# Nanobody edits at the surface of a bacterial histidine phosphatase

The binder, a nanobody, covers a largely helical surface of a bacterial histidine phosphatase family protein, together with neighbouring loops and a little of one strand. Hydrophobic side chains lie among charged and polar ones across this patch. All structures and changes in binding reported here are computed, not measured.

Target: MKRLILMRHAKSSWRDVSLSDFQRPLNKRGMRDAPEMGRRLHRRRLIPDRILSSSAERAWSTALLVAVETGFPVERIETRERLYLASGKTLLEAVQGTDEGCDTLLLVAHNPGITELSNRLGDARTDNLPTAAQHAIDLPVEHWREVATEMGKTLFLDWPKNDPGL

Starting nanobody: QVQLQESGGGLVQAGGSLRLSCAGSGRTSSRFLTAWFRQAPGKEREFVSSIFIENGVPVYRDSVKGRFTIARDNAANAVYLQMNSLKPEDTAVYYCAATRGGSSRFYWGQGTQVTVSS

Computed backbone of the complex, before any changes:
């Protein structure tokens, strides 16, 4: 059994026009929401063994803030440039390539690919994962390379404005 | 290459204060995150605090919130950690670390000893 937590990065800023899209930082809301979603993971006792993130500023910052709140060592966050604006297929390939010593993976990336993968793997569907949303999925596989569409069971689907009673 | 130099460590009585400084030479990017970590004898290195350079927002480990303050001095190219209400449990080697935003690689200083006597 493997566990996957899919997370869309938190809200980013459009204010500084001199920055590329890759460089856009979290805005004030994103800086508030990312730690809150990390605290919810901690309260659920869902501490990842690995954190994999797009290397875009907004995704990496989201991963860092979640790591702080869950106690995950921030220096062990892994980033990949190929996950920047990646398709659901590319994200699935990254999941399938995860080290076998990992039981619980947190993946932080971008729409629309993260929503696409979320809908394909779990049994919960949404038109759009909002910023900082988390979809936790149990995958009935022994190896990450065996992960395929439509096999997962949703543990929860959560986002900042949702009230899960934690 | 990012080169970091910590200073300001020492021996202090419980309840006292220290100010750590991290001077960064060779930094080349405005997208720098600067963080403080600490390692007590026989324990793993742990995150203490960080500051995002772009927006100046501090982040703190729960056990130091309200006691420690991180701040950046852009003119001095330095980051400070003001440590108040120190406890014996804060005794550790404190490391400054830095990374570019979106990078998984941290550059580490050599560390400065903080000892809090009861």
């Amino acid at each position: 059994m493997k566990r996957l937590i899919l997370m869309r990065h938190a809200k980013s800023s459009w204010r500084d026009v001199s920055l590329s899209d890759f460089q856009r930082p979290l805005n004030k809301r994103g800086m508030r929401d990312a730690p809150e979603m990390g605290r919810r993971l901690h309260r659920r006792r869902l501490i990842p063994d690995r954190i994999l993130s797009s290397s875009a500023e907004r995704a990496w910052s989201t991963a860092l803030l979640v790591a702080v709140e869950t106690g995950f060592p921030v220096e062990r966050i892994e980033t990949r440039e190929r996950l920047y604006l990646a398709s659901g297929k590319t994200l699935l390939e990254a999941v399938q390539g995860t080290d076998e010593g990992c039981d619980t993976l947190l993946l932080v990336a971008h729409n629309p690919g993260i929503t696409e993968l979320s809908n394909r793997l779990g049994d919960a569907r949404t038109d759009n994962l909002p910023t900082a949303a988390q979809h936790a999925i149990d995958l009935p596989v022994e190896h990450w390379r065996e992960v395929a569409t439509e096999m997962g069971k949703t543990l929860f689907l959560d986002w900042p404005k949702n009230d899960p009673g934690l | 290459q990012v080169q970091l130099q910590e200073s300001g460590g020492g021996l202090v009585q419980a309840g006292g204060s220290l100010r750590l400084s991290c001077a960064g030479s060779g930094r080349t990017s405005s997208r720098f995150l600067t963080a403080w970590f600490r390692q007590a004898p026989g324990k793993e290195r742990e995150f203490v605090s960080s500051i995002f350079i772009e927006n100046g927002v501090p982040v703190y480990r729960d056990s130091v919130k309200g006691r420690f303050t991180i701040a950046r001095d852009n003119a001095a190219n330095a980051v400070y950690l003001q440590m108040n209400s120190l406890k014996p449990e804060d005794t550790a080697v404190y490391y400054c670390a830095a990374t570019r935003g979106g990078s998984s690689r941290f550059y580490w200083g050599q560390g400065t000893q903080v000892t809090v006597s009861s």

Residues are numbered sequentially along each chain, not by an antibody scheme. Each trial edits the reference, meaning the best design so far, and is compared with it.

## Trial 1: V57->A

With V57->A in CDR2, predicted binding to the target rises. Valine rests against the target's M31, and alanine keeps that contact with a smaller, unbranched side chain. A methyl group appears to be enough here, although the contacts do not explain the gain. The edit is carried forward.

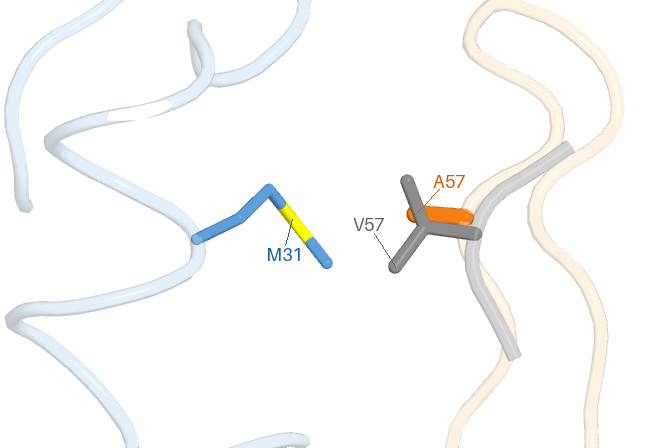
V57->A beside the target's M31, with the old side chain in gray, the new one in orange and target residues in blue. Only one of the repeated predictions is pictured each time, with dashes for its possible hydrogen bonds; only those that persist from model to model count as bonds in the text.

## Trial 2: G101->L

The G101->L variant, altered in CDR3, is predicted to engage the target far less strongly than the reference. Glycine only grazes the target's S55, E57 and W60, while leucine lies against W60. Elsewhere, the binder's E54 leaves the target's P25, and the binder's V59 leaves V68. These losses seem to outweigh both the new contact and the separation of the binder's K65 from the target's like-charged R39. The edit is dropped.

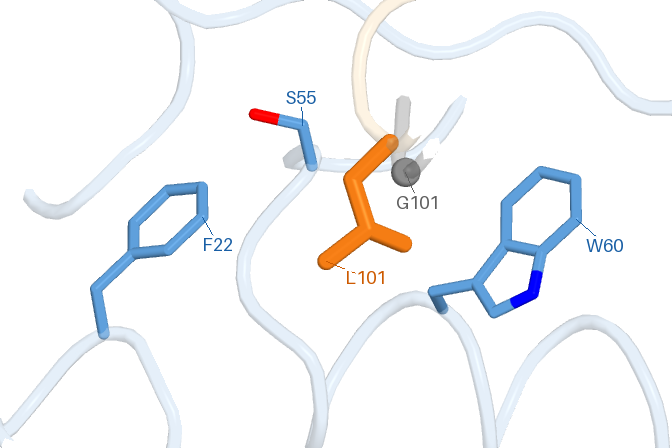
G101->L with the target's F22, S55 and W60, the old binder laid onto the new pose.

## Trial 3: F52->Y

The predicted consequence of F52->Y in CDR2 is greatly weakened binding. Phenylalanine nestles among the target's M31, W60, S61 and L64, whereas the tyrosine variant cannot be placed reliably. The added hydroxyl may be hard to accommodate in this mostly nonpolar site. F52 stays.

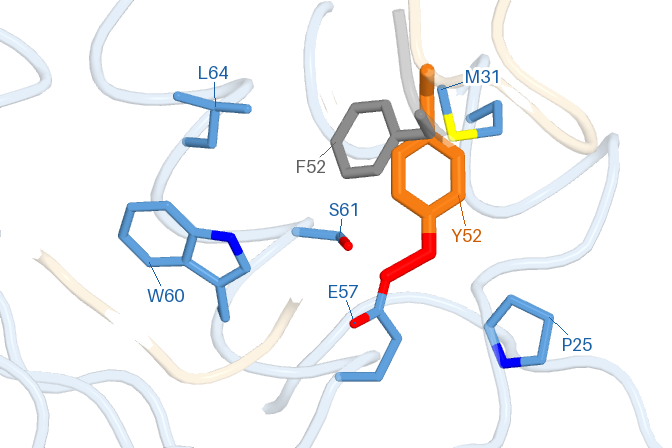
F52->Y with the target's P25, M31, E57, W60, S61 and L64.

## Trial 4: S104->I

Modelled binding drops sharply with S104->I in CDR3. Serine makes only glancing contact with the target's E75, I77, E78 and T79, and with isoleucine no dependable binding arrangement emerges. A branched hydrophobic group may suit this largely polar edge poorly, but the contacts cannot establish the cause. The reference is unchanged.

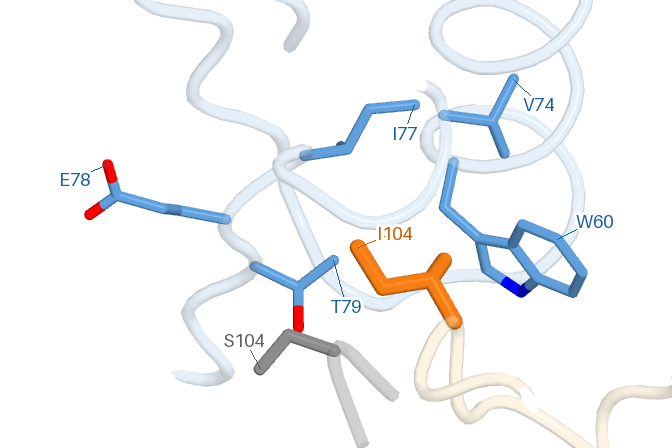
S104->I with the target's W60, V74, I77, E78 and T79.

## Trial 5: N55->Y

The N55->Y variant, changed in CDR2, is expected to bind much less strongly than the reference. Asparagine hydrogen-bonds to the backbone of the target's L26. Tyrosine gives up that bond and leans on the target's P25, which the binder's E54 no longer reaches. Ring contact appears to be a poor substitute for the polar link, and the edit is discarded.

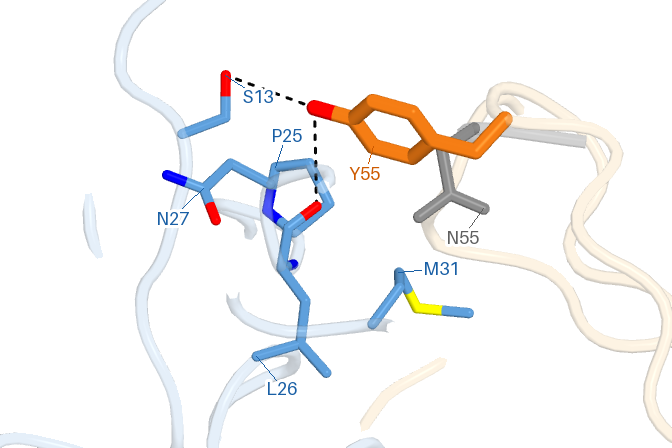
N55->Y with the target's S13, P25, L26, N27 and M31.

## Trial 6: R31->L

R31->L in CDR1 strengthens predicted binding. Arginine lies against the target's Q23, whereas leucine has no lasting contact with the target. The neighbouring binder residue F32, however, now meets the target's E57 and W60. The binder's F37 loses the target's V74, and G102 loses its backbone hydrogen bond to the target's T79.

The benefit is probably indirect: replacing the long, charged arginine may let the loop present F32 to the target. The new reference carries V57->A + R31->L.

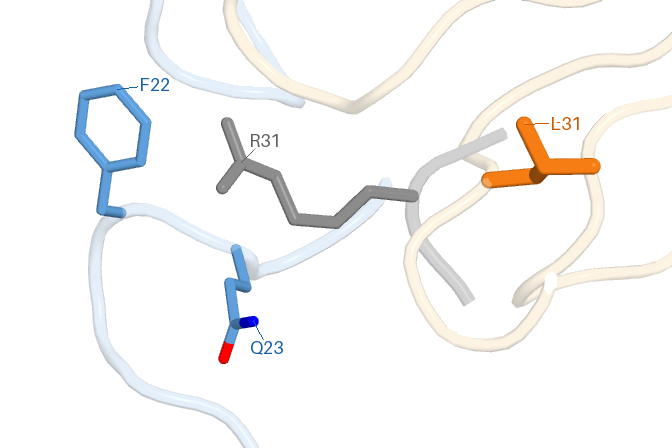
R31->L with the target's F22 and Q23.

## Trial 7: N55->H

With N55->H, computed binding falls steeply. Histidine touches the target's L19 and P25 but does not keep asparagine's hydrogen bond to the L26 backbone. The binder's E54 again loses P25, and its K65 moves away from the target's R39. As with tyrosine, a ring seems unable to replace the small amide, even though this one can form hydrogen bonds. N55 is retained.

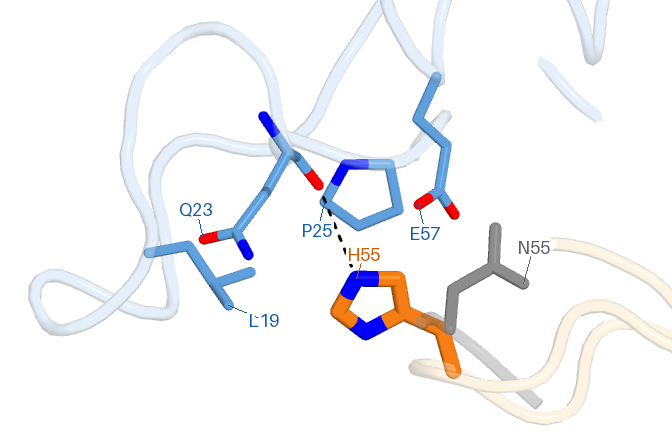
N55->H with the target's L19, Q23, P25 and E57, the old binder laid onto the new pose.

## Trial 8: F52->T

The F52->T variant is predicted to hold the target far more weakly than the reference. Phenylalanine contacts the target's M31, S61 and L64, while threonine leaves the binder's placement uncertain. Both a smaller residue and a slightly larger one fare badly here, and both add a hydroxyl. This suggests that the site favors a nonpolar side chain of about phenylalanine's size. The edit is set aside.

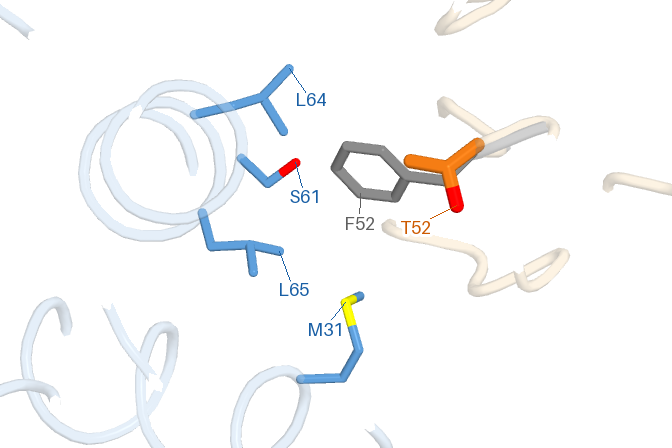
F52->T with the target's M31, S61, L64 and L65, the variant laid onto the earlier design's pose.

## Trial 9: N55->D

The modelled result of N55->D is a large loss of binding. Aspartate forms a salt bridge with the target's R15 in place of the hydrogen bond to the L26 backbone. The binder's F52 also loses the target's L64, and E54 loses L19.

Aspartate is close to asparagine in size but lacks its side-chain hydrogen-bond donor. Tyrosine, histidine and aspartate all forfeit the L26 bond, which points to that bond as the likely value of asparagine. The reference stands.

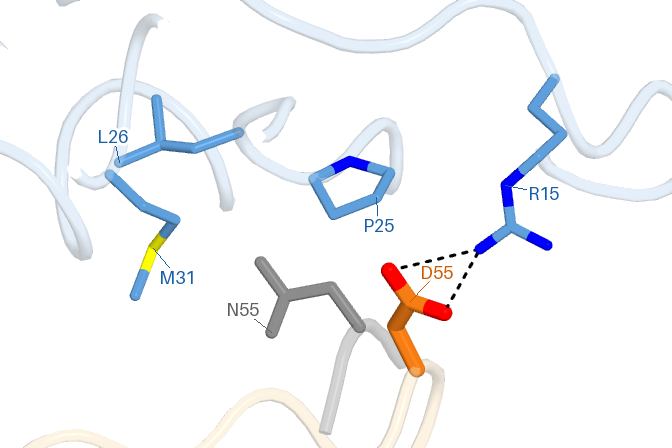
N55->D with the target's R15, P25, L26 and M31.

## Trial 10: G102->N

Predicted binding declines markedly with G102->N in CDR3. Glycine skims the target's F22, S55 and T79, and asparagine is just as loosely engaged, with S55 and E81. The amide gains no firm partner, but such faint contacts do not account for so large a loss. G102 is kept.

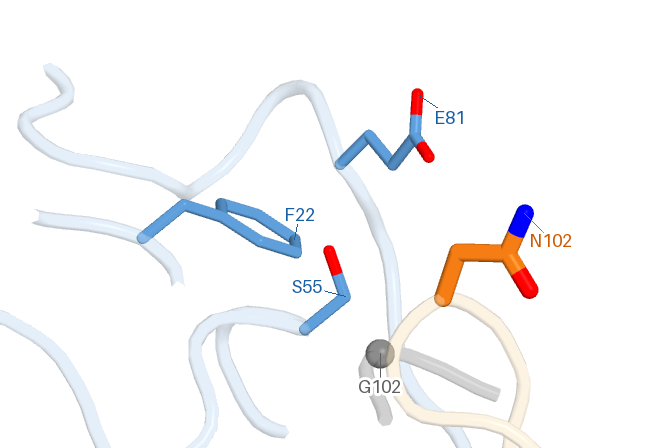
G102->N with the target's F22, S55 and E81.

## Trial 11: G102->L

The G102->L variant is expected to engage the target much less strongly than the reference. Where glycine makes only light contact, the leucine backbone hydrogen-bonds to the target's T79. The binder's F52 gains the target's W60 but loses M31, and the binder's W108 gains E75. The binder's E54 parts from both L19 and the like-charged D16 on the target.

Since polar and nonpolar replacements both fare badly, the loop may depend on glycine's small size or backbone freedom. The edit is not kept.

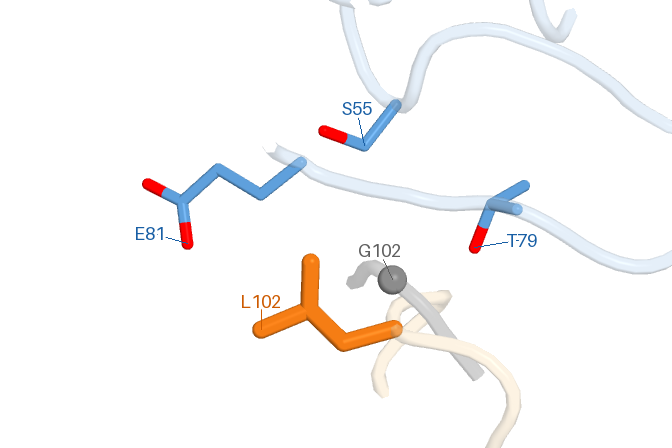
G102->L with the target's S55, T79 and E81, the old binder laid onto the new pose.

## Trial 12: G101->L

Applied to the present reference, G101->L strengthens predicted binding. Glycine has no persistent target contact here, while leucine settles against the target's F22, Q23 and E57. An aromatic ring and the carbon stems of polar side chains are suitable partners for leucine. The binder also gains a salt bridge from R45 to the target's E75, along with contacts from F52 to L65 and from W108 to E75.

The same edit is strongly unfavorable in trial 2, where leucine meets the target's W60 instead. The two backgrounds differ only by R31->L, so the value of L101 appears to depend on that edit, perhaps because arginine no longer occupies the space beside Q23. The reference now carries V57->A + R31->L + G101->L.

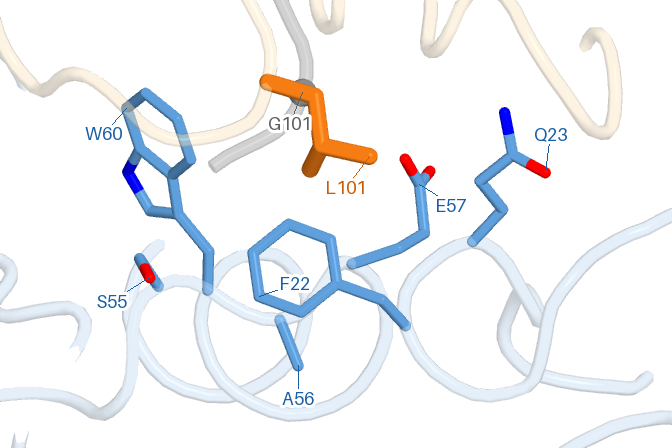
G101->L with the target's F22, Q23, S55, A56, E57 and W60.

## Trial 13: L101->F

With L101->F, binding drops substantially in the model. Phenylalanine keeps leucine's contacts with the target's Q23 and E57 but misses F22. The binder's F106 gains the target's V74, while F32 loses S61 and F52 loses L65. The larger, flat ring probably fits less well and shifts the other loops. L101 remains.

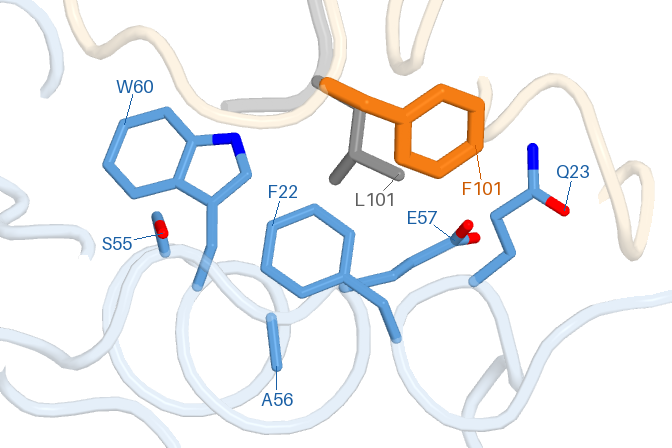
L101->F with the target's F22, Q23, S55, A56, E57 and W60.

## Trial 14: F32->Y

The F32->Y variant, edited in CDR1, is predicted to bind far less strongly than the reference. Phenylalanine lies across the target's E57, W60 and S61, but tyrosine retains only E57. The binder's S104 picks up W60, while F52 loses the target's L65 and E54 loses L19. The hydroxyl may prevent the ring from seating against the helix. The edit is dropped.

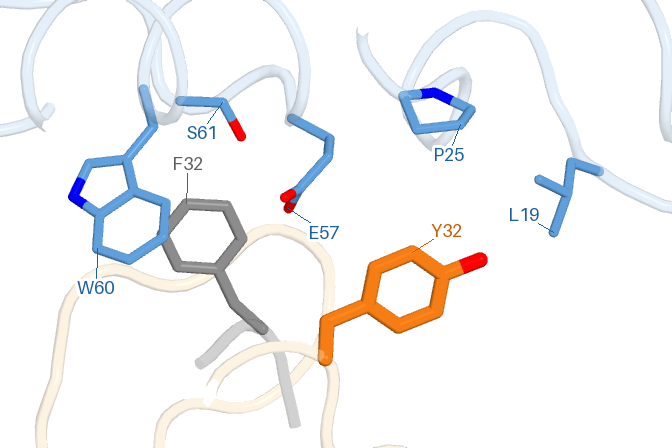
F32->Y with the target's L19, P25, E57, W60 and S61.

## Trial 15: T99->W

T99->W in CDR3 greatly weakens computed binding. Threonine and tryptophan both contact the target's W60, so the bulky indole finds no new partner. Meanwhile the binder's F32 loses the target's S61, and N55 loses P25. The extra volume may push nearby loops out of place. T99 is retained.

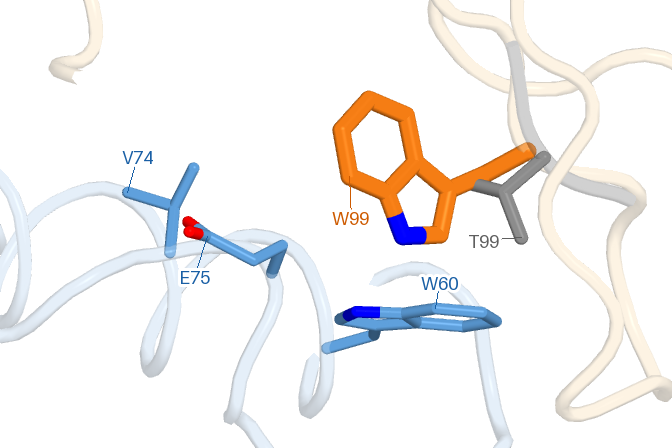
T99->W with the target's W60, V74 and E75.

## The best design

The best design carries V57->A + R31->L + G101->L. It is predicted to bind far better than the starting nanobody, and its interface is modelled with confidence.

Final nanobody: QVQLQESGGGLVQAGGSLRLSCAGSGRTSSLFLTAWFRQAPGKEREFVSSIFIENGAPVYRDSVKGRFTIARDNAANAVYLQMNSLKPEDTAVYYCAATRLGSSRFYWGQGTQVTVSS

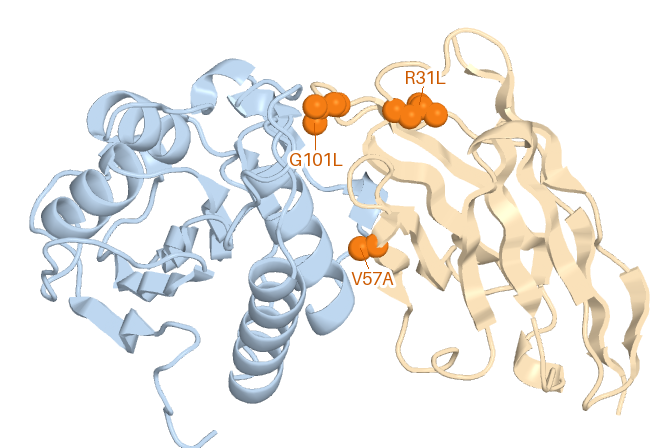
The whole final complex, with the target in pale blue, the binder in pale orange and the side chains that differ from the start as orange spheres.

## What the target wants from a binder

The predictions favor nonpolar coverage of the target's helical face. Phenylalanine at binder position 32 covers the target's E57, W60 and S61, and phenylalanine at 52 covers M31, S61, L64 and L65. Compact binder residues suit the spaces beside them: alanine at 57 against the target's M31, and threonine at 99 against W60. The binder's L33, F37, F47 and V59 extend this coverage over the target's L64, L65, V68 and V74, although no trial edits them.

At the edges, the predictions favor asparagine at binder position 55 for its bond to the target's L26 backbone. They favor leucine at 101 against the target's F22, Q23 and E57, provided that binder position 31 holds leucine in place of arginine. The target's E75 is met by a salt bridge from the binder's R45 and by the rings of F106 and W108. The binder's E54, D62 and K65 remain near like charges on the target (D16, E69 and R39, respectively), and replacing them is untested.

In the binder, the predictions argue against hydroxyl-bearing replacements at 32 and 52, rings or aspartate at 55, large aromatics at 99 and 101, isoleucine at 104, and giving up glycine at 102. A new salt bridge or hydrogen bond is not enough when established contacts are lost, and an edit that is unfavorable in one background can help in another.